Side-chain swaps in a nanobody designed against a DUF3343 domain-containing protein

The starting design is a 125-residue nanobody (VHH) modelled against a DUF3343 domain-containing protein from Candidatus Avoscillospira. All structures and binding effects described here are computed estimates that no experiment has tested.

Target sequence: MYDYYFTFRSMTQAQRAVGVLQQAAIYAVLERTPRAISPQGCGYAVKVLRGDVYRAANALRSALVFYEKCYQFSPGGRAKEVFP

Starting nanobody: QVQLQESGGGTVQPGGSLKLSCSAAPEPGYTIKAMGWFRQAPGQEREFVAGIKMGSGSTYYADSVKGRFTISRDNAMNAVYLQMNSVKAEDTAVYYCAALAKFVAGGRTTDHVYWGQGTQVTVSS

Structure prediction before any mutation:
């Protein structure tokens, strides 16, 4: 089971993304960007479930909320950039 | 409220080019944060084509148009443009301009996406 993260440069942008996803009935959690994605320890991310990643990406684009990148996290903690 | 006006639609041959324009007319209290283009072909859901953050100028594209379409902005005019190059039959659709606008009143802020009426692009030989 994989978790997916949409990354943002600011908390304000990540909070707006959570609001958009919640209005679309998509479970979303605001977190600091995991170290595997942000070696400098900066930034914010919105985590969504595997089954929701495409629906979430579409909801964000439809609201003109633009994330920096999207990452898939494997159970072993490795991150892979994906393009939903 | 924010009013959007698209222009530039029409018929173009495969491999040709077309440029769409959109201007936003925000009412007092509204600031345009981002603008973008969406399209809808008959029987299909509206899909994202391209977007731009009005402040930073950062651009975003659907995979299906990347390398062929270019979005640009004119902040002084609250306008965006979509340069469509190397067009394909699958690009035939009604193209909608959209704007994310922030409204501030009484210490509260709200954001909303406003939509234009759409302009038809038809790619045919």
């Amino acid at each position: 089971m994989y978790d997916y993260y949409f990354t943002f440069r600011s908390m304000t942008q990540a909070q707006r993304a959570v609001g958009v996803l919640q209005q679309a009935a998509i479970y979303a959690v605001l977190e600091r960007t995991p170290r595997a994605i942000s070696p400098q320890g900066c930034g914010y991310a919105v985590k969504v479930l595997r089954g929701d990643v495409y629906r979430a990406a579409n909801a964000l684009r439809s609201a003109l909320v633009f994330y920096e990148k999207c990452y898939q996290f494997s159970p072993g903690g490795r991150a892979k950039e994906v393009f939903p | 409220q924010v009013q959007l006006q698209e222009s530039g639609g029409g018929t173009v041959q495969p491999g040709g080019s077309l440029k769409l324009s959109c201007s936003a007319a925000p009412e007092p209290g509204y600031t345009i944060k981002a603008m973008g283009w969406f399209r809808q072909a008959p029987g299909q859901e509206r899909e994202f084509v391209a977007g731009i953050k009005m402040g930073s100028g950062s651009t975003y594209y659907a995979d299906s148009v990347k390398g062929r379409f270019t979005i640009s902005r004119d902040n002084a005019m609250n306008a965006v443009y979509l340069q469509m190059n190397s067009v394909k039959a699958e690009d035939t659709a009604v193209y909608y301009c959209a704007a994310l606008a922030k409204f501030v009143a009484g210490g509260r802020t709200t954001d909303h996406v406003y939509w234009g009426q759409g302009t038809q692009v038809t790619v045919s030989s």

Residues are numbered sequentially along each chain, without an antibody numbering scheme. The nanobody sits over the end of a target helix and the loop that follows it. Its framework residues F38 and F48 both rest on target R61, with F38 also reaching S62 and L64. Target F66 is surrounded by the binder's F48, A34 (CDR1), K53 and Y60 (both CDR2), and K53 forms a salt bridge with target E68. In CDR3, L100 lies against target R16 and L64, D111 pairs with R16, and V113 covers A63.

Each candidate carries swaps in the nanobody and is compared with the reference, the best design up to that point. Swaps carry forward only when their candidate becomes the reference.

1. G51D+Y60F alters two CDR2 residues at target F66, which the glycine grazes and the tyrosine packs against. The pair is predicted to be strongly deleterious, and the model cannot place the nanobody reliably. A carboxylate beside an aromatic ring may be costly, as may the loss of the tyrosine hydroxyl.

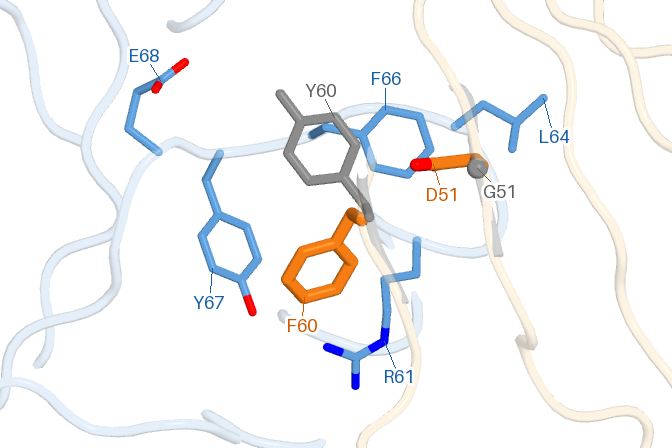
G51D+Y60F laid onto the earlier pose near target F66 and E68, with old side chains gray, new ones orange and target residues blue. Dashes in these pictures mark polar contacts in a single prediction; the text follows the consensus of the predictions, so the two can differ.

2. In G36L+L100M, the CDR1 glycine lies just within reach of target L64, while the leucine contacts both L64 and R16. A strongly deleterious effect is predicted, again without a dependable pose. Glycine may leave room that a leucine would crowd, although the methionine could also be responsible.

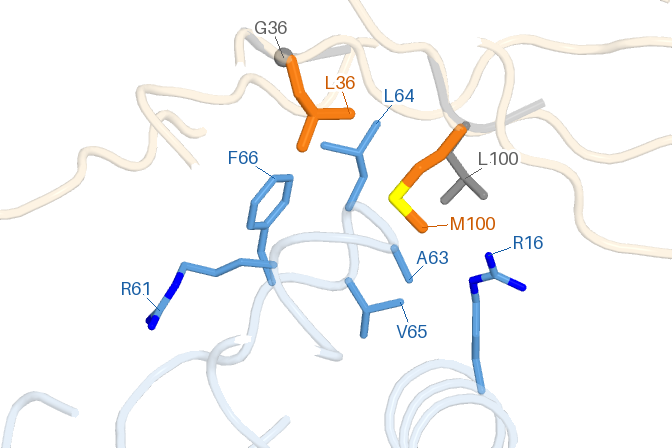
G36L+L100M superimposed on the earlier pose, around target R16, L64 and F66.

3. A99S+V113K replaces a CDR3 alanine that skims target L64 and the valine covering A63. The predicted effect is neutral. S99 stays peripheral, K113 donates a hydrogen bond to the backbone of target S62, and binder F38 loses its contact with R61. The gain and the losses may roughly cancel.

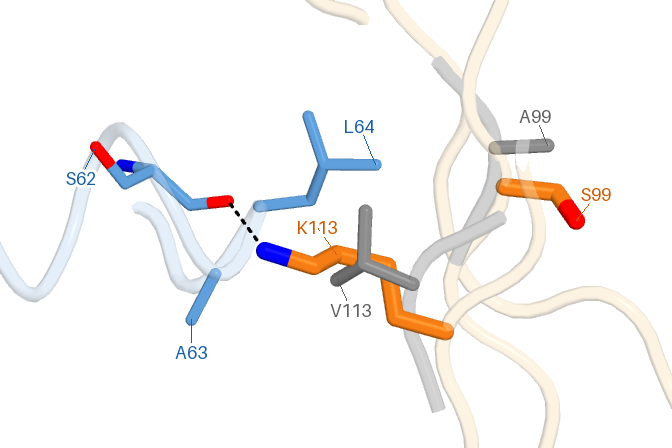
A99S+V113K beside target S62, A63 and L64.

4. K33I+S58D changes one residue in CDR1 and one in CDR2, neither of which has a consistent target contact. The candidate is predicted to be beneficial and becomes the reference. I33 packs against target R16, and D58 forms a salt bridge with R9 despite lying near the like-charged E68. Both swaps plausibly suit this arginine-rich surface, one removing a positive charge and the other adding a negative one, but their contributions cannot be separated.

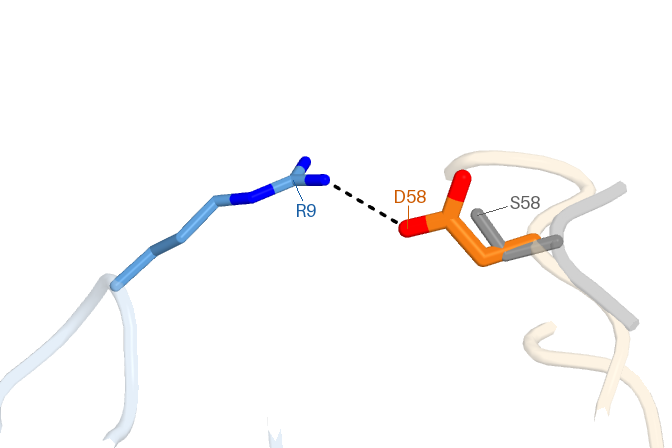
S58D with target R9.

5. D111L+V113Y replaces the aspartate paired with target R16 and the valine on A63. The change is predicted to be severely deleterious. L111 still touches R16, and Y113 packs on R16 and A63 while hydrogen bonding to the former and to the backbone of the latter. These added contacts apparently do not make up for the lost salt bridge, or the tyrosine brings a cost of its own.

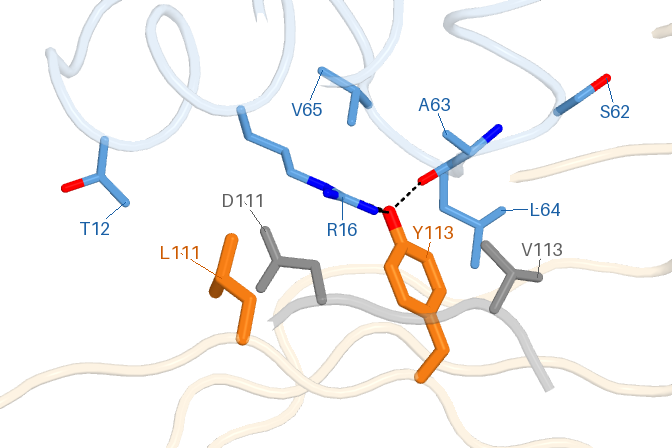
D111L+V113Y near target R16, A63 and L64.

6. L100A+D111E shortens the leucine, which in this reference contacts only target L64, and lengthens the acid paired with R16. The prediction is deleterious. Both contacts survive, so the cause is not evident; alanine may cover L64 less fully, or glutamate may fit less well.

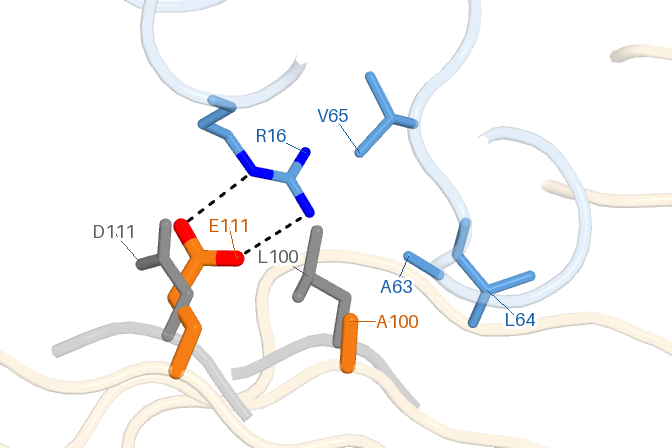
L100A+D111E next to target R16 and L64.

7. I33E+K53H exchanges the isoleucine on target R16 and the lysine that contacts F66 and bridges to E68. Together they are predicted to be deleterious. E33 makes a salt bridge with R16 and binder L100 regains its contact there, but H53 has no lasting partner. The loss at F66 and E68 probably outweighs the new ion pair.

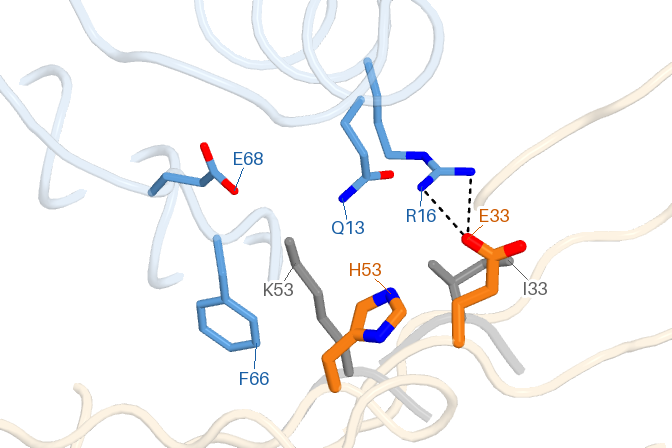
I33E+K53H among target Q13, R16, F66 and E68.

8. G36Y+V113T involves the glycine bordering target L64 and the valine against A63. It is predicted to be highly deleterious and yields no trustworthy complex. Threonine is about the size of valine, making the bulk at position 36 the likelier cause, though this is not isolated.

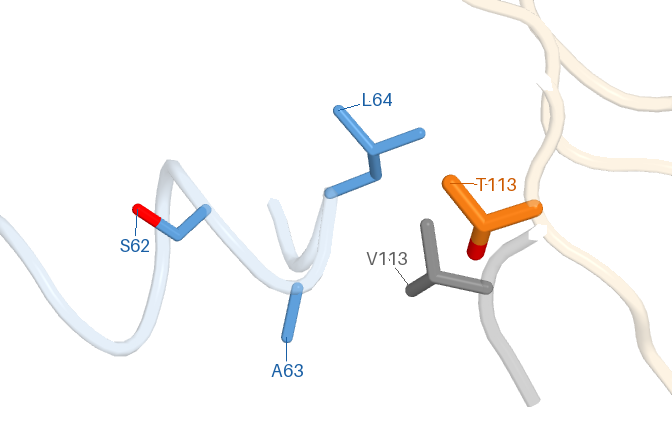
V113T near target S62, A63 and L64.

9. G36A+A99W enlarges two residues at the fringe of target L64. The predicted outcome is deleterious. A36 now packs on L64, as do binder A34, A98 and V113, while W99 hardly reaches it. The additional contacts do not explain the decline, which may reflect strain from fitting larger side chains into the nanobody.

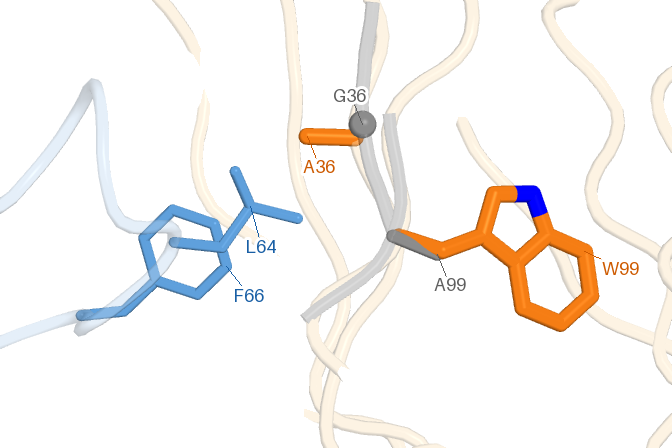
G36A+A99W with target L64 and F66.

10. G36R+I52F replaces the same glycine and a CDR2 isoleucine that brushes target F66. The effect is predicted to be strongly deleterious, and the binding mode is unresolved. Leucine, tyrosine and arginine at position 36 have now each accompanied this result, suggesting that there is little space beside target L64.

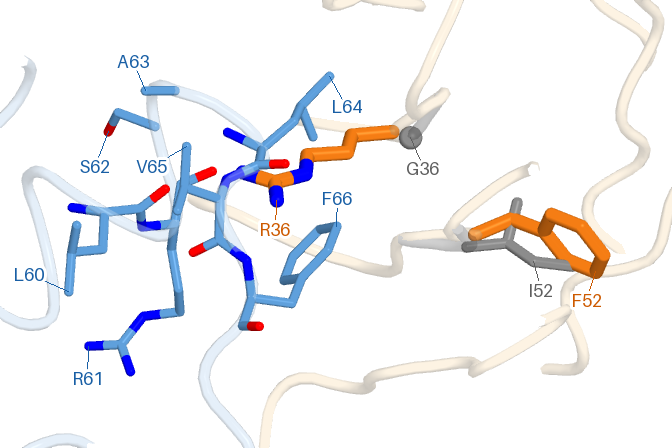
G36R+I52F laid onto the earlier pose, along the target stretch from L60 to F66.

11. F103R+A105R introduces arginines at two CDR3 positions with no regular target contact. This pair is predicted to be neutral. Neither arginine engages the target, so the positions probably lie outside the interface.

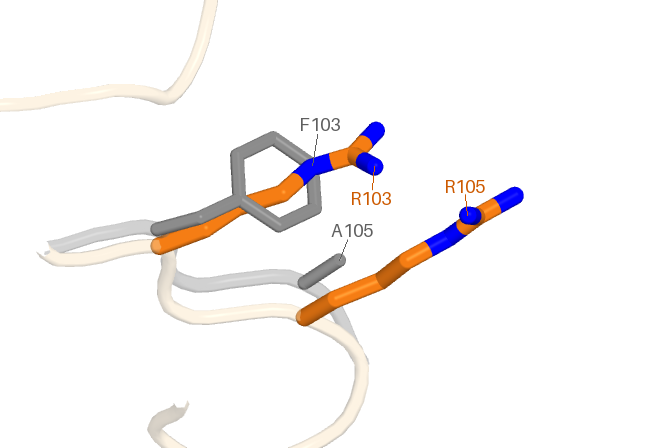
F103R+A105R, with no target residue close enough to be drawn.

12. K53W+L100M replaces the lysine at target F66 and E68 and the leucine on L64. The combination is predicted to be markedly deleterious. The pose shifts, taking W53 to target R61, S62 and L64 and M100 to R61, L64, V65 and F66, while binder D111 no longer packs on R16. The rearranged interface appears to fit less well, but either swap could drive the movement.

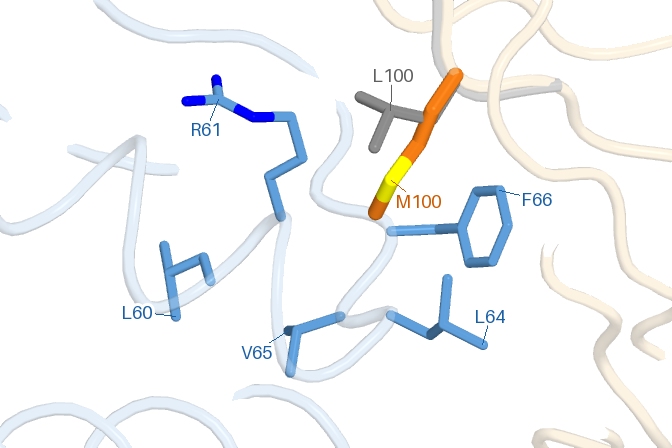
L100M with the old binder laid onto the new pose, near target R61, L64, V65 and F66.

13. G51S+L100F adds bulk to the glycine at the edge of target F66 and to the leucine on L64. A deleterious effect is predicted. The nanobody adopts a different pose, in which S51 contacts L64 and hydrogen bonds to the backbone of A63, and F100 lies on R61 and S62. The previous arrangement may lack room for one or both side chains.

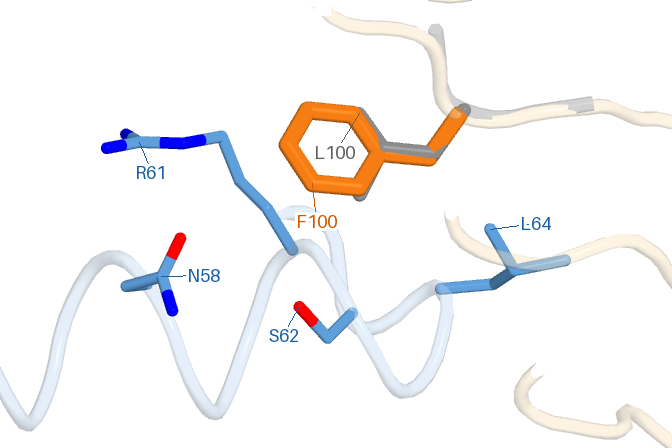
L100F with the old binder laid onto the new pose, near target R61, S62 and L64.

14. K53W+K102S removes two lysines, one engaging target F66 and E68 and the other, in CDR3, only grazing R16. The candidate is predicted to be beneficial and becomes the reference, retaining I33 and D58. W53 spreads over target Q13, V65 and F66 and hydrogen bonds to the F66 backbone. Binder Y60 now packs on and hydrogen bonds to E68, A98 reaches L64, and D111 keeps its salt bridge to R16 but loses the packing contact. The broad indole ring seems suited to this patch, while the still peripheral S102 may relieve repulsion from R16. The contrast with candidate 12 suggests that the effect of W53 depends on the accompanying swap.

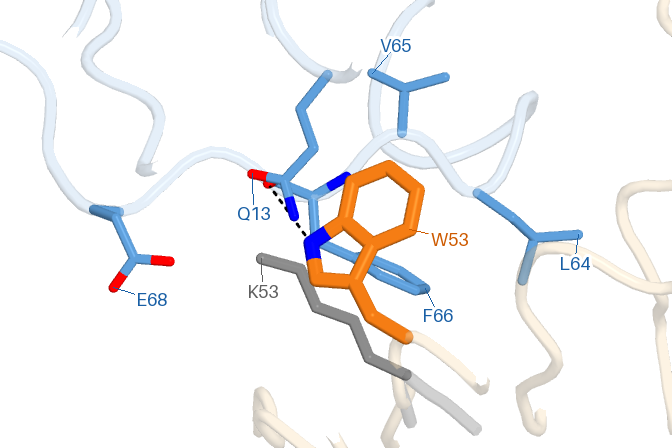
K53W against target Q13, V65 and F66, with L64 and E68 nearby.

15. Y60R+A99V replaces the tyrosine spanning target F66 and E68 and the alanine near L64. The result is predicted to be strongly deleterious. R60 keeps the F66 contact, forms a salt bridge with E68 and hydrogen bonds to the backbone of Y67, while V99 stays marginal. Binder D111 packs on R16 again, but A98 and V113 both leave L64. The new polar contacts may be a poor trade for the aromatic ring and that hydrophobic cover.

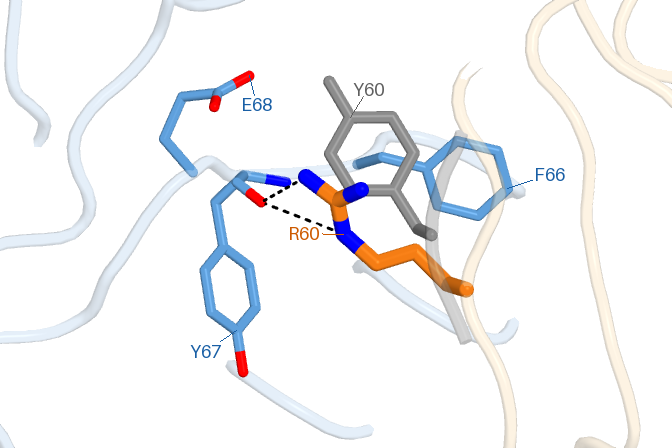
Y60R beside target F66, Y67 and E68.

16. Y60V+L100M changes the same tyrosine together with the leucine on target L64. Here too the prediction is strongly deleterious. V60 retains F66 but loses E68, M100 touches L64 and R16, binder D111 packs on R16, and D58 no longer lies near E68. The lost tyrosine hydrogen bond is a plausible cause, but every candidate containing M100 has also fared badly.

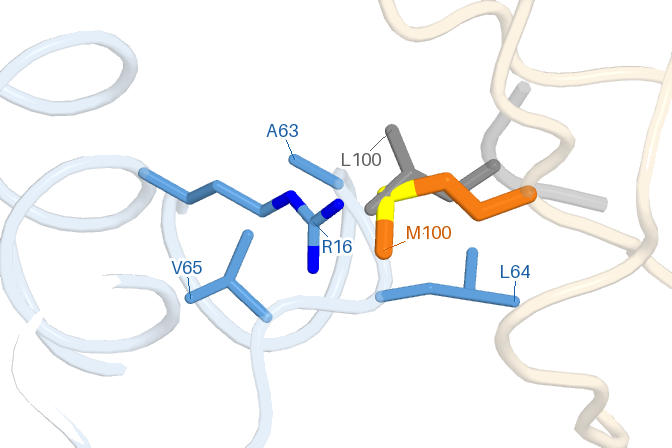
L100M near target R16 and L64.

17. W53N+D111F replaces the tryptophan on target Q13, V65 and F66 and the aspartate bridging to R16. It is predicted to be severely deleterious. N53 scarcely meets F66, and F111 rests on R16 without complementing its charge. Binder I33 also loses R16, F38 loses R61, and Y60 loses its hydrogen bond to E68. Removing two anchors probably loosens the interface as a whole.

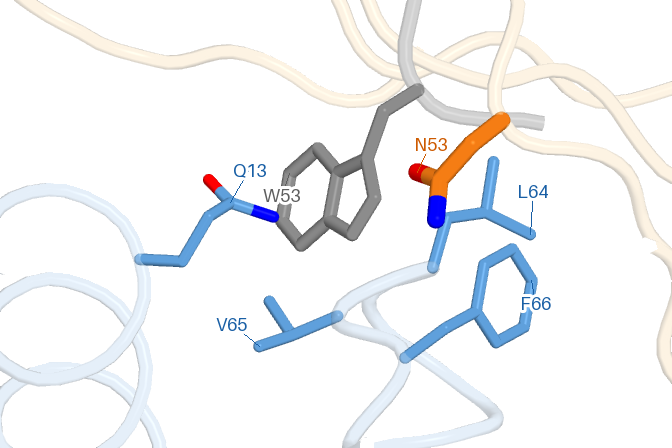
W53N near target Q13, V65 and F66.

18. Y60W+L100I makes conservative changes to the tyrosine at target F66 and E68 and the leucine at L64. A strongly deleterious effect is predicted, with no credible pose. There are no reliable contacts to interpret, but one or both positions may require a particular shape as well as hydrophobicity.

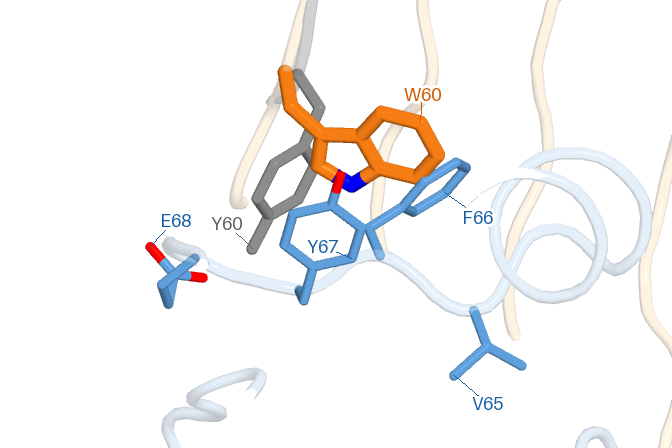
Y60W laid onto the earlier pose, beside target V65, F66, Y67 and E68.

The best design overall is candidate 14, which differs from the start by K33I+K53W+S58D+K102S. It is predicted to bind far better than the starting nanobody, and its interface is modelled with confidence.

Final nanobody: QVQLQESGGGTVQPGGSLKLSCSAAPEPGYTIIAMGWFRQAPGQEREFVAGIWMGSGDTYYADSVKGRFTISRDNAMNAVYLQMNSVKAEDTAVYYCAALASFVAGGRTTDHVYWGQGTQVTVSS

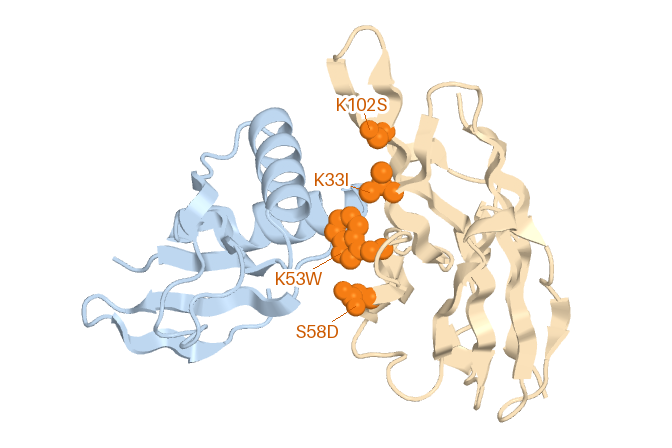
The whole final complex, with the target pale blue, the binder pale orange and the side chains that differ from the start as orange spheres.

For this target, the predictions favor hydrophobic cover of the stretch from R61 to F66, flanked by acidic partners for R9 and R16. On the binder, F38 and F48 supply aromatic framework contacts, and A98, L100 and V113 join F38 around target L64. A broad aromatic side chain at 53 covers target Q13, V65 and F66, while tyrosine at 60 offers a ring to F66 and a hydrogen bond to E68. Aspartates at 58 and 111 pair with target R9 and R16, and isoleucine at 33 adds packing against R16.

Because swaps were always paired, these preferences remain inferences. The predictions favor keeping glycine at binder positions 36 and 51, and disfavor replacing Y60 or L100, even with similar residues, or exchanging D111 for a hydrophobic side chain. Positions 103 and 105 appear tolerant, and an added contact is not predicted to help when it comes at the expense of the established ones.